# Shaping a minibinder against an Alistipes shahii acyl-CoA dehydrogenase family protein

The target was an acyl-CoA dehydrogenase family protein from Alistipes shahii, possibly just one domain of it.

Target sequence: MYEGTSQLQVVAAINAVTKGTFLEQIKTYEAADYAPEMCAVKSKLTDLRVRFEEMVARVETLEKERSGYKDFHARRLVETAGHIIITYLLARQAGESAEYIDSARIYCKLAESKVAEAYNYLMHSDVEDVDLFKKVGQEETIG

The starting design was a three-helix minibinder of 64 residues.

Starting sequence: DEDDFDVFLDRMAVSADEAIEELARSSGSEETRKYAEALYKHAKRAIDDFKNSDIFKELRKRLQ

Modelled complex:
């Protein structure tokens, strides 16, 4: 597997997760009923969904100013979407098997941590960051 | 298209594995390692069940 293949795969995946139908599926999970033990997890998942929406909106807005801004953050968006989906999948299973309760709770904490990191970086970045990143790479080549 | 969603599923599984592995490495306790093993098993099963579900097939079609 090529390292360049990994970046191309992440860029391809962002197309799937930024479509409105993907968000509709997340909201379908959000509207479902869960075991009482998942109340806190469900509350956190709603917050993560709001953060995901804000991240998508920012990259779509700034993409109009600088082509490539969305791709620059592709990994952050795709991984955020993935952590939200996995947490929902575990929370659903916790209603059918109690052994999933703790797994959903712990994964939710992992997801919160990962999303907070991605959210903070993306929301504080700007279009100039794309150009700064390219400049640093070029200077390393010159040396 | 459907390739983009398949790529997302692969990245989702990788991200889960990396996050769980990081938790396991950051702890020096035997309890946390056993806990990470259970989390691996549960996350993998949940993802596999999702990939084989009617919900997955419907979502894949709507994302095309």
């Amino acid at each position: 597997m090529y390292e360049g293949t990994s970046q191309l795969q992440v860029v391809a995946a962002i197309n799937a997760v930024t479509k409105g139908t993907f968000l509709e599926q997340i909201k379908t999970y959000e509207a479902a009923d869960y075991a009482p033990e998942m109340c806190a997890v469900k509350s956190k998942l709603t917050d993560l969904r709001v953060r995901f929406e804000e991240m998508v909106a920012r990259v779509e807005t700034l993409e109009k100013e600088r082509s490539g801004y969305k791709d620059f953050h592709a990994r952050r968006l795709v991984e955020t979407a993935g952590h939200i989906i996995i947490t929902y999948l575990l929370a659903r299973q916790a209603g059918e098997s109690a052994e999933y309760i703790d797994s959903a709770r712990i994964y939710c904490k992992l997801a919160e941590s990962k999303v907070a990191e991605a959210y903070n970086y993306l929301m504080h970045s700007d279009v100039e960051d794309v150009d700064l990143f390219k400049k640093v790479g070029q200077e390393e080549t010159i040396g | 298209d459907e390739d983009d969603f398949d790529v997302f599923l692969d990245r989702m599984a990788v991200s889960a594995d990396e996050a769980i592995e990081e938790l396991a490495r950051s702890s020096g306790s035997e309890e946390t390692r056993k806990y990470a093993e259970a989390l691996y098993k549960h996350a993998k099963r949940a993802i596999d069940d999702f990939k084989n579900s009617d919900i997955f097939k419907e979502l894949r079609k709507r994302l095309q």

The site was almost entirely helical, drawing on the target stretches Q9 to Y29, R75 to Q93 and E99 to K114, with hydrophobic side chains lying among polar and charged ones. All structures and binding changes here were computed, and none was measured at the bench.

Every mutation was in the binder. Each mutant was made from, and compared with, the best design up to that point, called the incumbent.

## Mutant 1: V7L

V7L left predicted affinity essentially unchanged, so the incumbent stayed. In helix 1, valine had rested against target Q9 and A13. The longer leucine kept only Q9, while binder S15 picked up a hydrogen bond to target E79. The extra carbon apparently found nothing useful to fill.

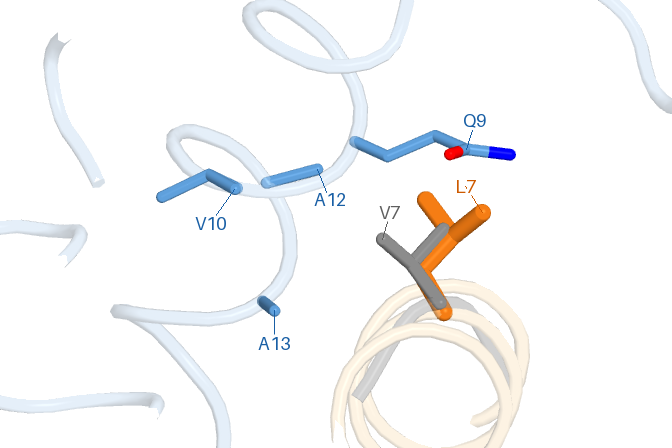
V7L beside target Q9, V10, A12 and A13, with the old side chain gray, the new one orange and target residues blue. These views use one predicted model apiece and draw its polar contacts as dashes; only those that persist from model to model count as bonds in the text.

## Mutant 2: F50I

With F50I, computed binding went down, and the mutation was dropped. Both side chains reached target L89 from helix 2, although binder R62 lost touch with target T21. Isoleucine is smaller and branches near the backbone, so it probably covered this hydrophobic surface less well than the ring.

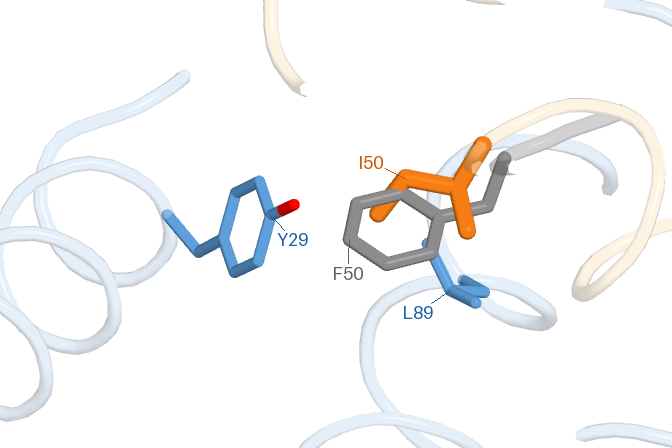
F50I with target Y29 and L89.

## Mutant 3: A19R

A19R brought a large predicted loss and was discarded. The helix 1 alanine had only grazed target H83, L110 and K114, and the mutant could not be placed reliably on the target. Arginine may have been too bulky for the gap, with its positive charge unwelcome near K114. Light contact need not mean spare room.

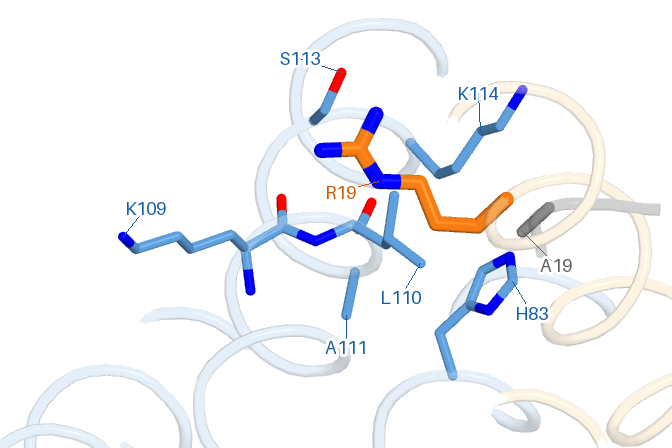
A19R laid onto the earlier design's pose, with target H83, K109, L110, A111, S113 and K114.

## Mutant 4: D4V and L39Y

Predicted affinity was far lower with D4V and L39Y, and neither was kept. In helix 1, D4 had touched target A12 and hydrogen-bonded to N15; in helix 2, L39 had lain against target S103 and Y107. The mutant's placement was uncertain. Valine could not make that hydrogen bond and tyrosine may have crowded the interface, but the effects could not be separated.

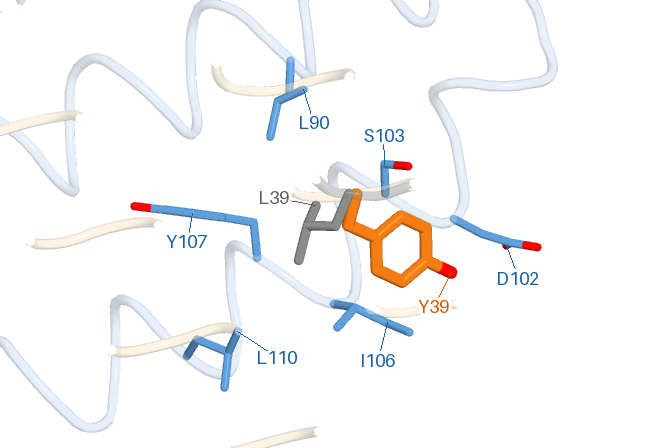
L39Y with target L90, D102, S103, I106, Y107 and L110.

## Mutant 5: F50V and L63E

The pair F50V and L63E gave a predicted loss and was set aside. Valine still touched target L89. Near the binder's C-terminus, L63 had contacted target K19, T21 and F22, with a backbone hydrogen bond to K19; glutamate retained only K19, now through a salt bridge. Shrinking position 50 may again have been costly, although the glutamate could have contributed.

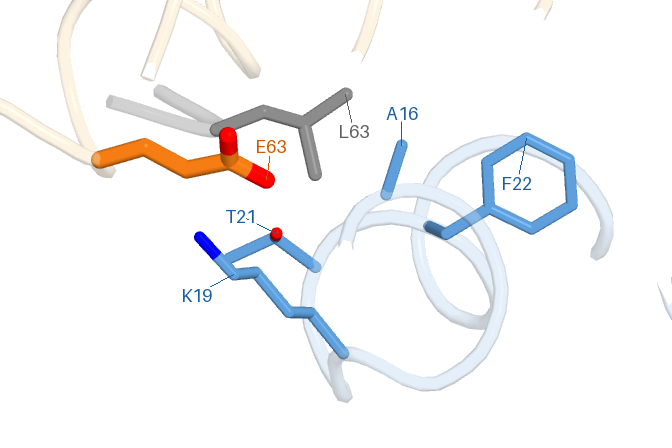
L63E with target A16, K19, T21 and F22.

## Mutant 6: D1N and L59Q

Computed binding fell with D1N and L59Q, leaving the incumbent in place. Neither residue at position 1 made lasting contact. In helix 3, glutamine stayed against target Q25, as leucine had, and added a hydrogen bond to it. However, binder R62 let go of target T21, and binder L63 of target K19. An exposed hydrogen bond competes with water and may have offered little in return.

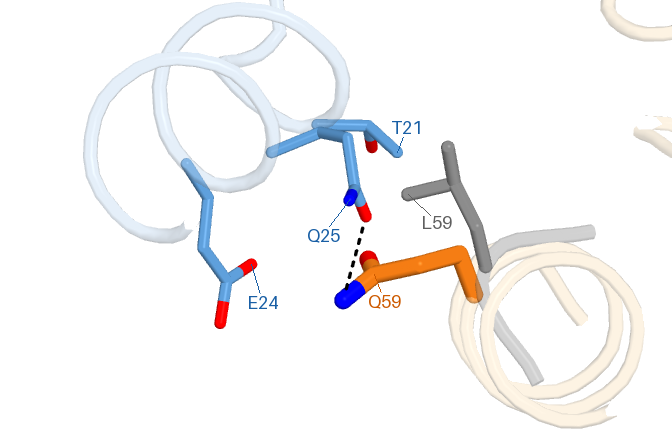
L59Q with target T21, E24 and Q25.

## Mutant 7: F50W

F50W produced a large predicted gain and became the incumbent. Phenylalanine had contacted only target L89, whereas tryptophan spread across I85 and L89 and hydrogen-bonded to Y29. Its broad indole ring carries an NH donor, which plausibly suited a hydrophobic patch bordered by a tyrosine hydroxyl. This also fitted the predicted losses with smaller residues here.

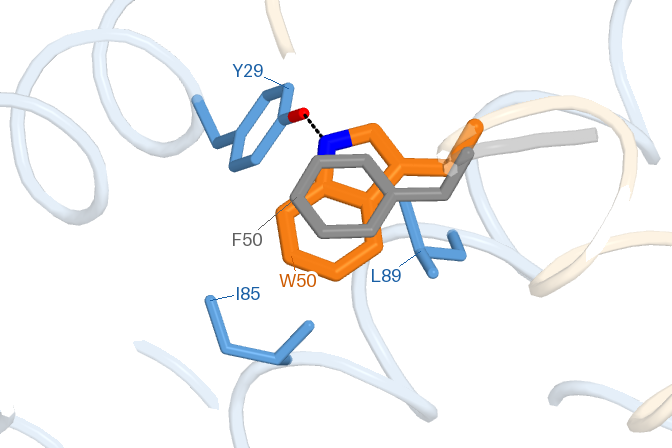
F50W with target Y29, I85 and L89.

## Mutant 8: D4I

Predicted affinity was lower with D4I, which was not retained. Aspartate had sat against target A12, N15 and A16; isoleucine met A13 and A16 instead. Binder D10 and R11 gained hydrogen bonds to target T5, but binder A46 lost target L89 and the C-terminal contacts thinned. A branched hydrophobic residue here may have disturbed how the whole binder sat.

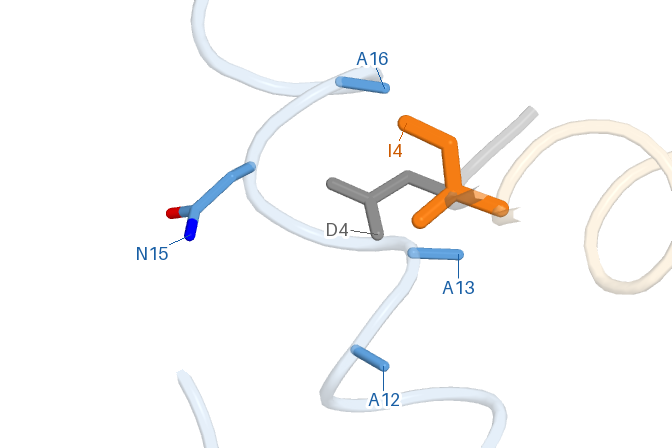
D4I with target A12, A13, N15 and A16.

## Mutant 9: D4P and A46V

Together, D4P and A46V raised computed binding, and both entered the incumbent. Proline gave up the aspartate's packing and merely brushed target A12 and A13, though it often suits a helix's first turn. In helix 2, alanine had reached only target L89, while valine also met L90, Q93 and Y100. Filling that recess is an appealing explanation, but neither mutation was tested alone.

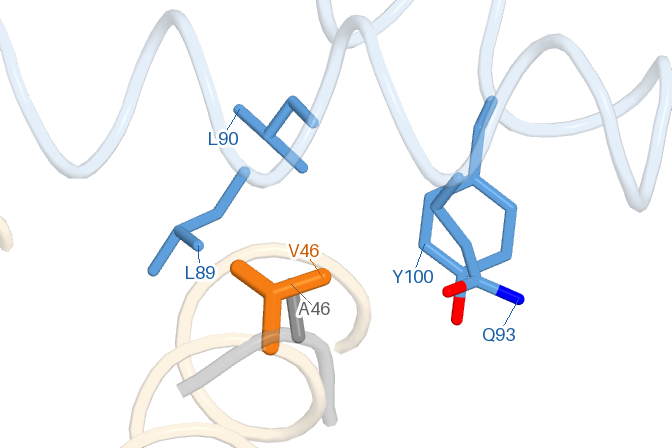
A46V with target L89, L90, Q93 and Y100.

## Mutant 10: A38H and R45M

A38H with R45M made no appreciable difference to predicted affinity, and the incumbent stood. Before and after, these helix 2 positions only skimmed the target, 38 at S103 and 45 at Y100. They seemed too peripheral for these changes in size and charge to matter.

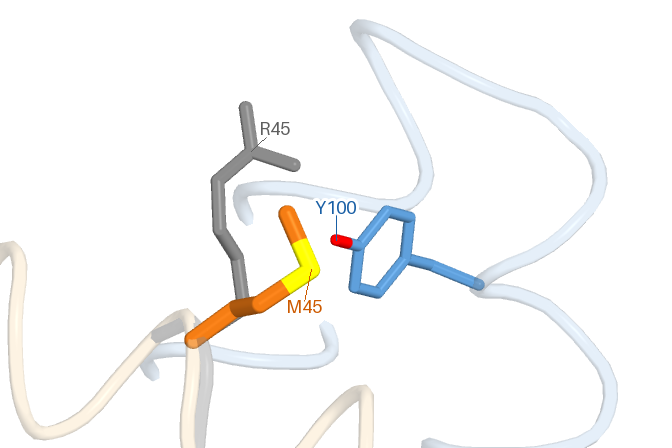
R45M with target Y100.

## Mutant 11: F8I and I20V

A predicted loss followed F8I and I20V, so both were dropped. From helix 1, F8 had spanned target V17, F22, V78, A81, G82 and I85. Isoleucine touched A13, V17 and F22 but missed the helix carrying G82. Further along, I20 had rested on target Y107, whereas valine only grazed L110. Both smaller side chains probably left hydrophobic surface uncovered.

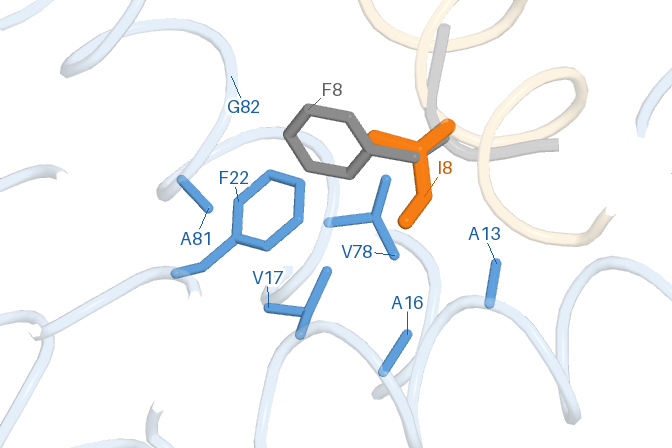
F8I with target A13, A16, V17, F22, V78, A81 and G82.

## Mutant 12: F8I and A43I

Computed binding also went down when F8I was paired with A43I, and the incumbent remained. I8 reached only target A13 and V17. In helix 2, A43 had hardly met target L90, while isoleucine packed against I86, L90 and Y107. The recurring predicted loss pointed toward the missing F8 ring, without establishing whether A43I helped or hurt.

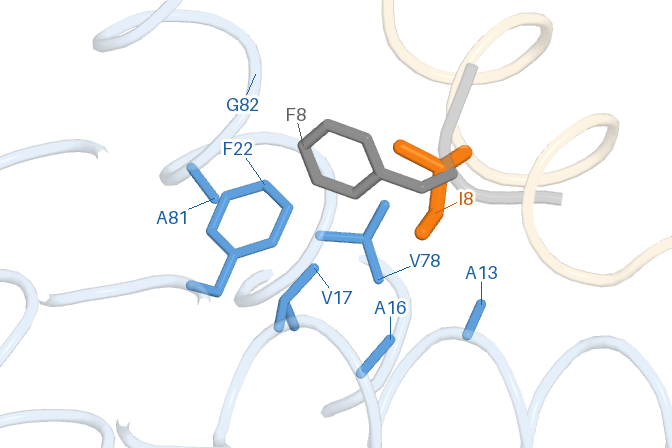
F8I, from the pairing with A43I, with target A13, A16, V17, F22, V78, A81 and G82.

## Mutant 13: F5M and L63K

Predicted affinity was higher with F5M and L63K, and this mutant took over as incumbent. In helix 1, F5 had touched only target F22; the flexible methionine reached both A16 and F22. Lysine gave up L63's contact with target A16 and found no stable partner, while binder I55 gained target Y29. Methionine may have fitted the surface better as lysine faced solvent, but their shares were unresolved.

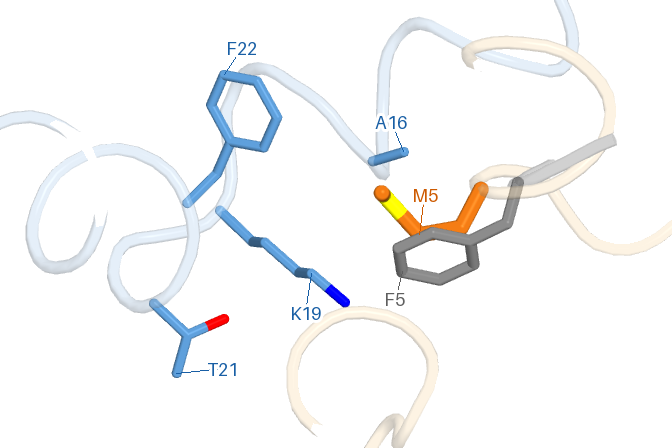
F5M with target A16, K19, T21 and F22.

## Mutant 14: V7A and D10N

Computed binding held about level with V7A and D10N, which were not adopted. Alanine touched target A12 and A13 in place of valine's Q9 and A13. One turn along helix 1, D10 had lacked a steady partner, whereas asparagine hydrogen-bonded to target Q9. Binder R11 lost its packing against target E79. As with V7L, this edge seemed to tolerate rearrangement without rewarding it.

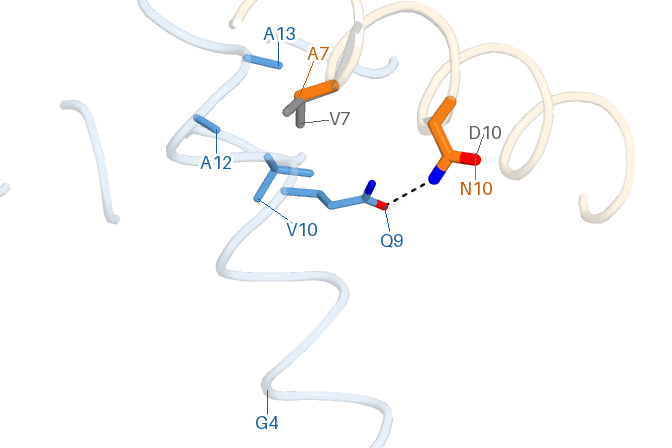
V7A and D10N with target G4, Q9, V10, A12 and A13.

## Mutant 15: V46A and L59F

V46A and L59F sent computed binding sharply down and were discarded. Returning to alanine surrendered target L90, Q93 and Y100, leaving only L89. Position 59 moved from target Q25 to F22, and binder I55 also lost Q25. The result supported a role for valine in filling the recess, though the displaced helix 3 contacts could also have been responsible.

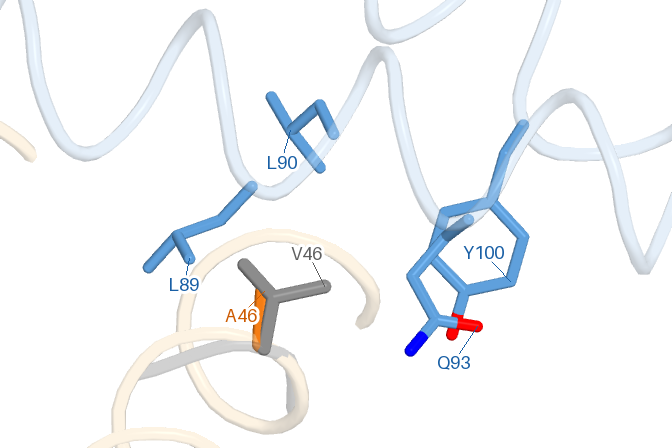
V46A with target L89, L90, Q93 and Y100.

## Mutant 16: A38E and L59R

The incumbent was kept after A38E and L59R lowered predicted affinity. Where alanine had skimmed target S103, glutamate brought a negative charge close to target E99. Arginine exchanged leucine's packing on target Q25 for a hydrogen bond to T21, and binder I55 lost target Y29. Repulsion, poorer helix 3 packing or both could explain the result.

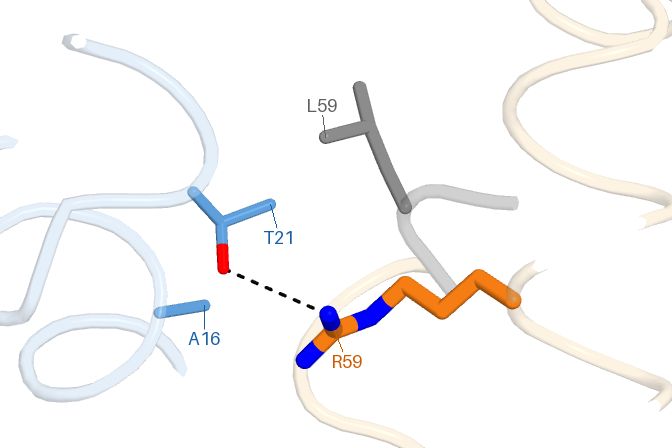
L59R with target A16 and T21, the old binder laid onto the new pose.

## Mutant 17: A16K and I55L

Predicted affinity was much lower with A16K and I55L, and neither was carried forward. Binder A16, in helix 1, had sat against target Y107, but lysine made no lasting contact. In helix 3, I55 had covered target Q25 and Y29, while leucine scarcely reached Q25. The binder shifted, breaking its H42 hydrogen bond to target E99. Lysine may not have fitted the alanine's space, although I55L was not tested separately.

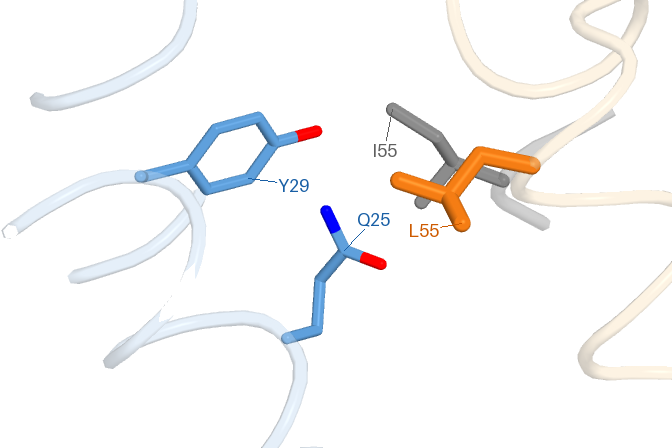
I55L with target Q25 and Y29.

## Mutant 18: L39S and H42F

L39S with H42F caused a large predicted loss, and the incumbent was unchanged. In helix 2, L39 had covered target S103, I106 and Y107, while H42 had packed against Y100 and hydrogen-bonded to E99 and S103. No dependable binding arrangement emerged for the mutant. Serine offers little hydrophobic surface and phenylalanine cannot make those hydrogen bonds, so either could have undermined this patch.

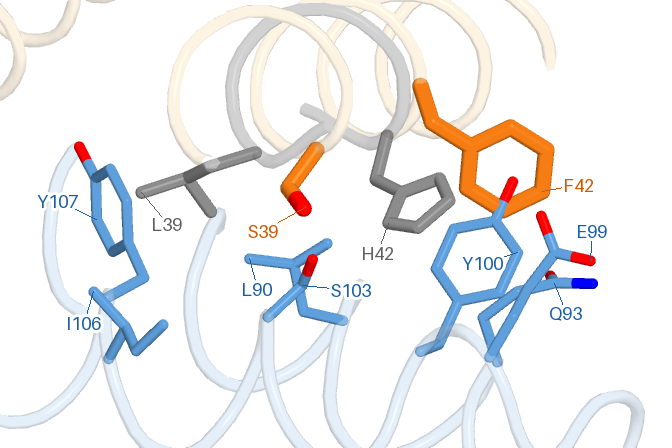
H42F and L39S laid onto the earlier design's pose, with target L90, Q93, E99, Y100, S103, I106 and Y107.

## The final design and what the target wants

The best design was mutant 13, carrying D4P, F5M, A46V, F50W and L63K. Its predicted affinity was far higher than the starting design's, and its interface was modelled with confidence.

Final sequence: DEDPMDVFLDRMAVSADEAIEELARSSGSEETRKYAEALYKHAKRVIDDWKNSDIFKELRKRKQ

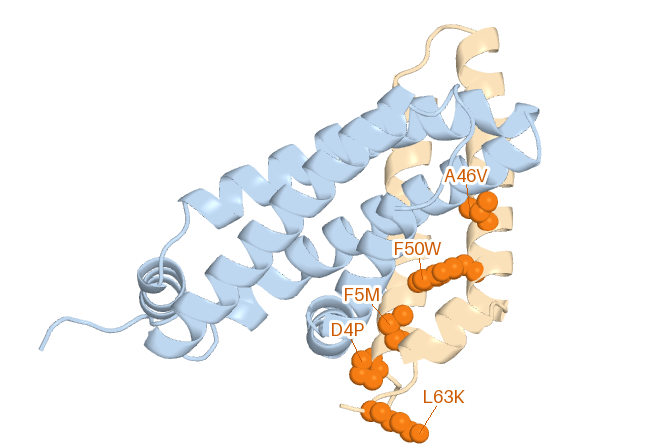
The final complex, with the target pale blue, the binder pale orange and the side chains that differ from the start as orange spheres.

The predictions favored hydrophobic side chains sized to each recess. The clearest case was tryptophan at binder position 50, covering target I85 and L89 and hydrogen-bonding to Y29. Evidence from paired mutations supported valine at 46 against target L89, L90, Q93 and Y100, phenylalanine at 8 between target V17, F22 and the helix around G82, and, more tentatively, methionine at 5 against target A16 and F22.

Around these, the favored design kept leucine at 39 and isoleucine at 20 against target Y107, histidine at 42 bonded to target E99 and S103, and I55 and L59 against target Q25. Binder M12 and I47 covered target I86, and salt bridges joined binder R11 to target E79 and binder E22 to target K114, though those binder positions were never varied.

The predictions argued against smaller aliphatic residues at 8 or 50, isoleucine at 4 and long positive side chains at 19 or, less certainly, 16. Replacing L59 and placing an acid near target E99 also accompanied predicted losses, always alongside another mutation. Positions 7, 10 and 45 appeared tolerant, and a new hydrogen bond or salt bridge at the rim was no substitute for well-fitted packing.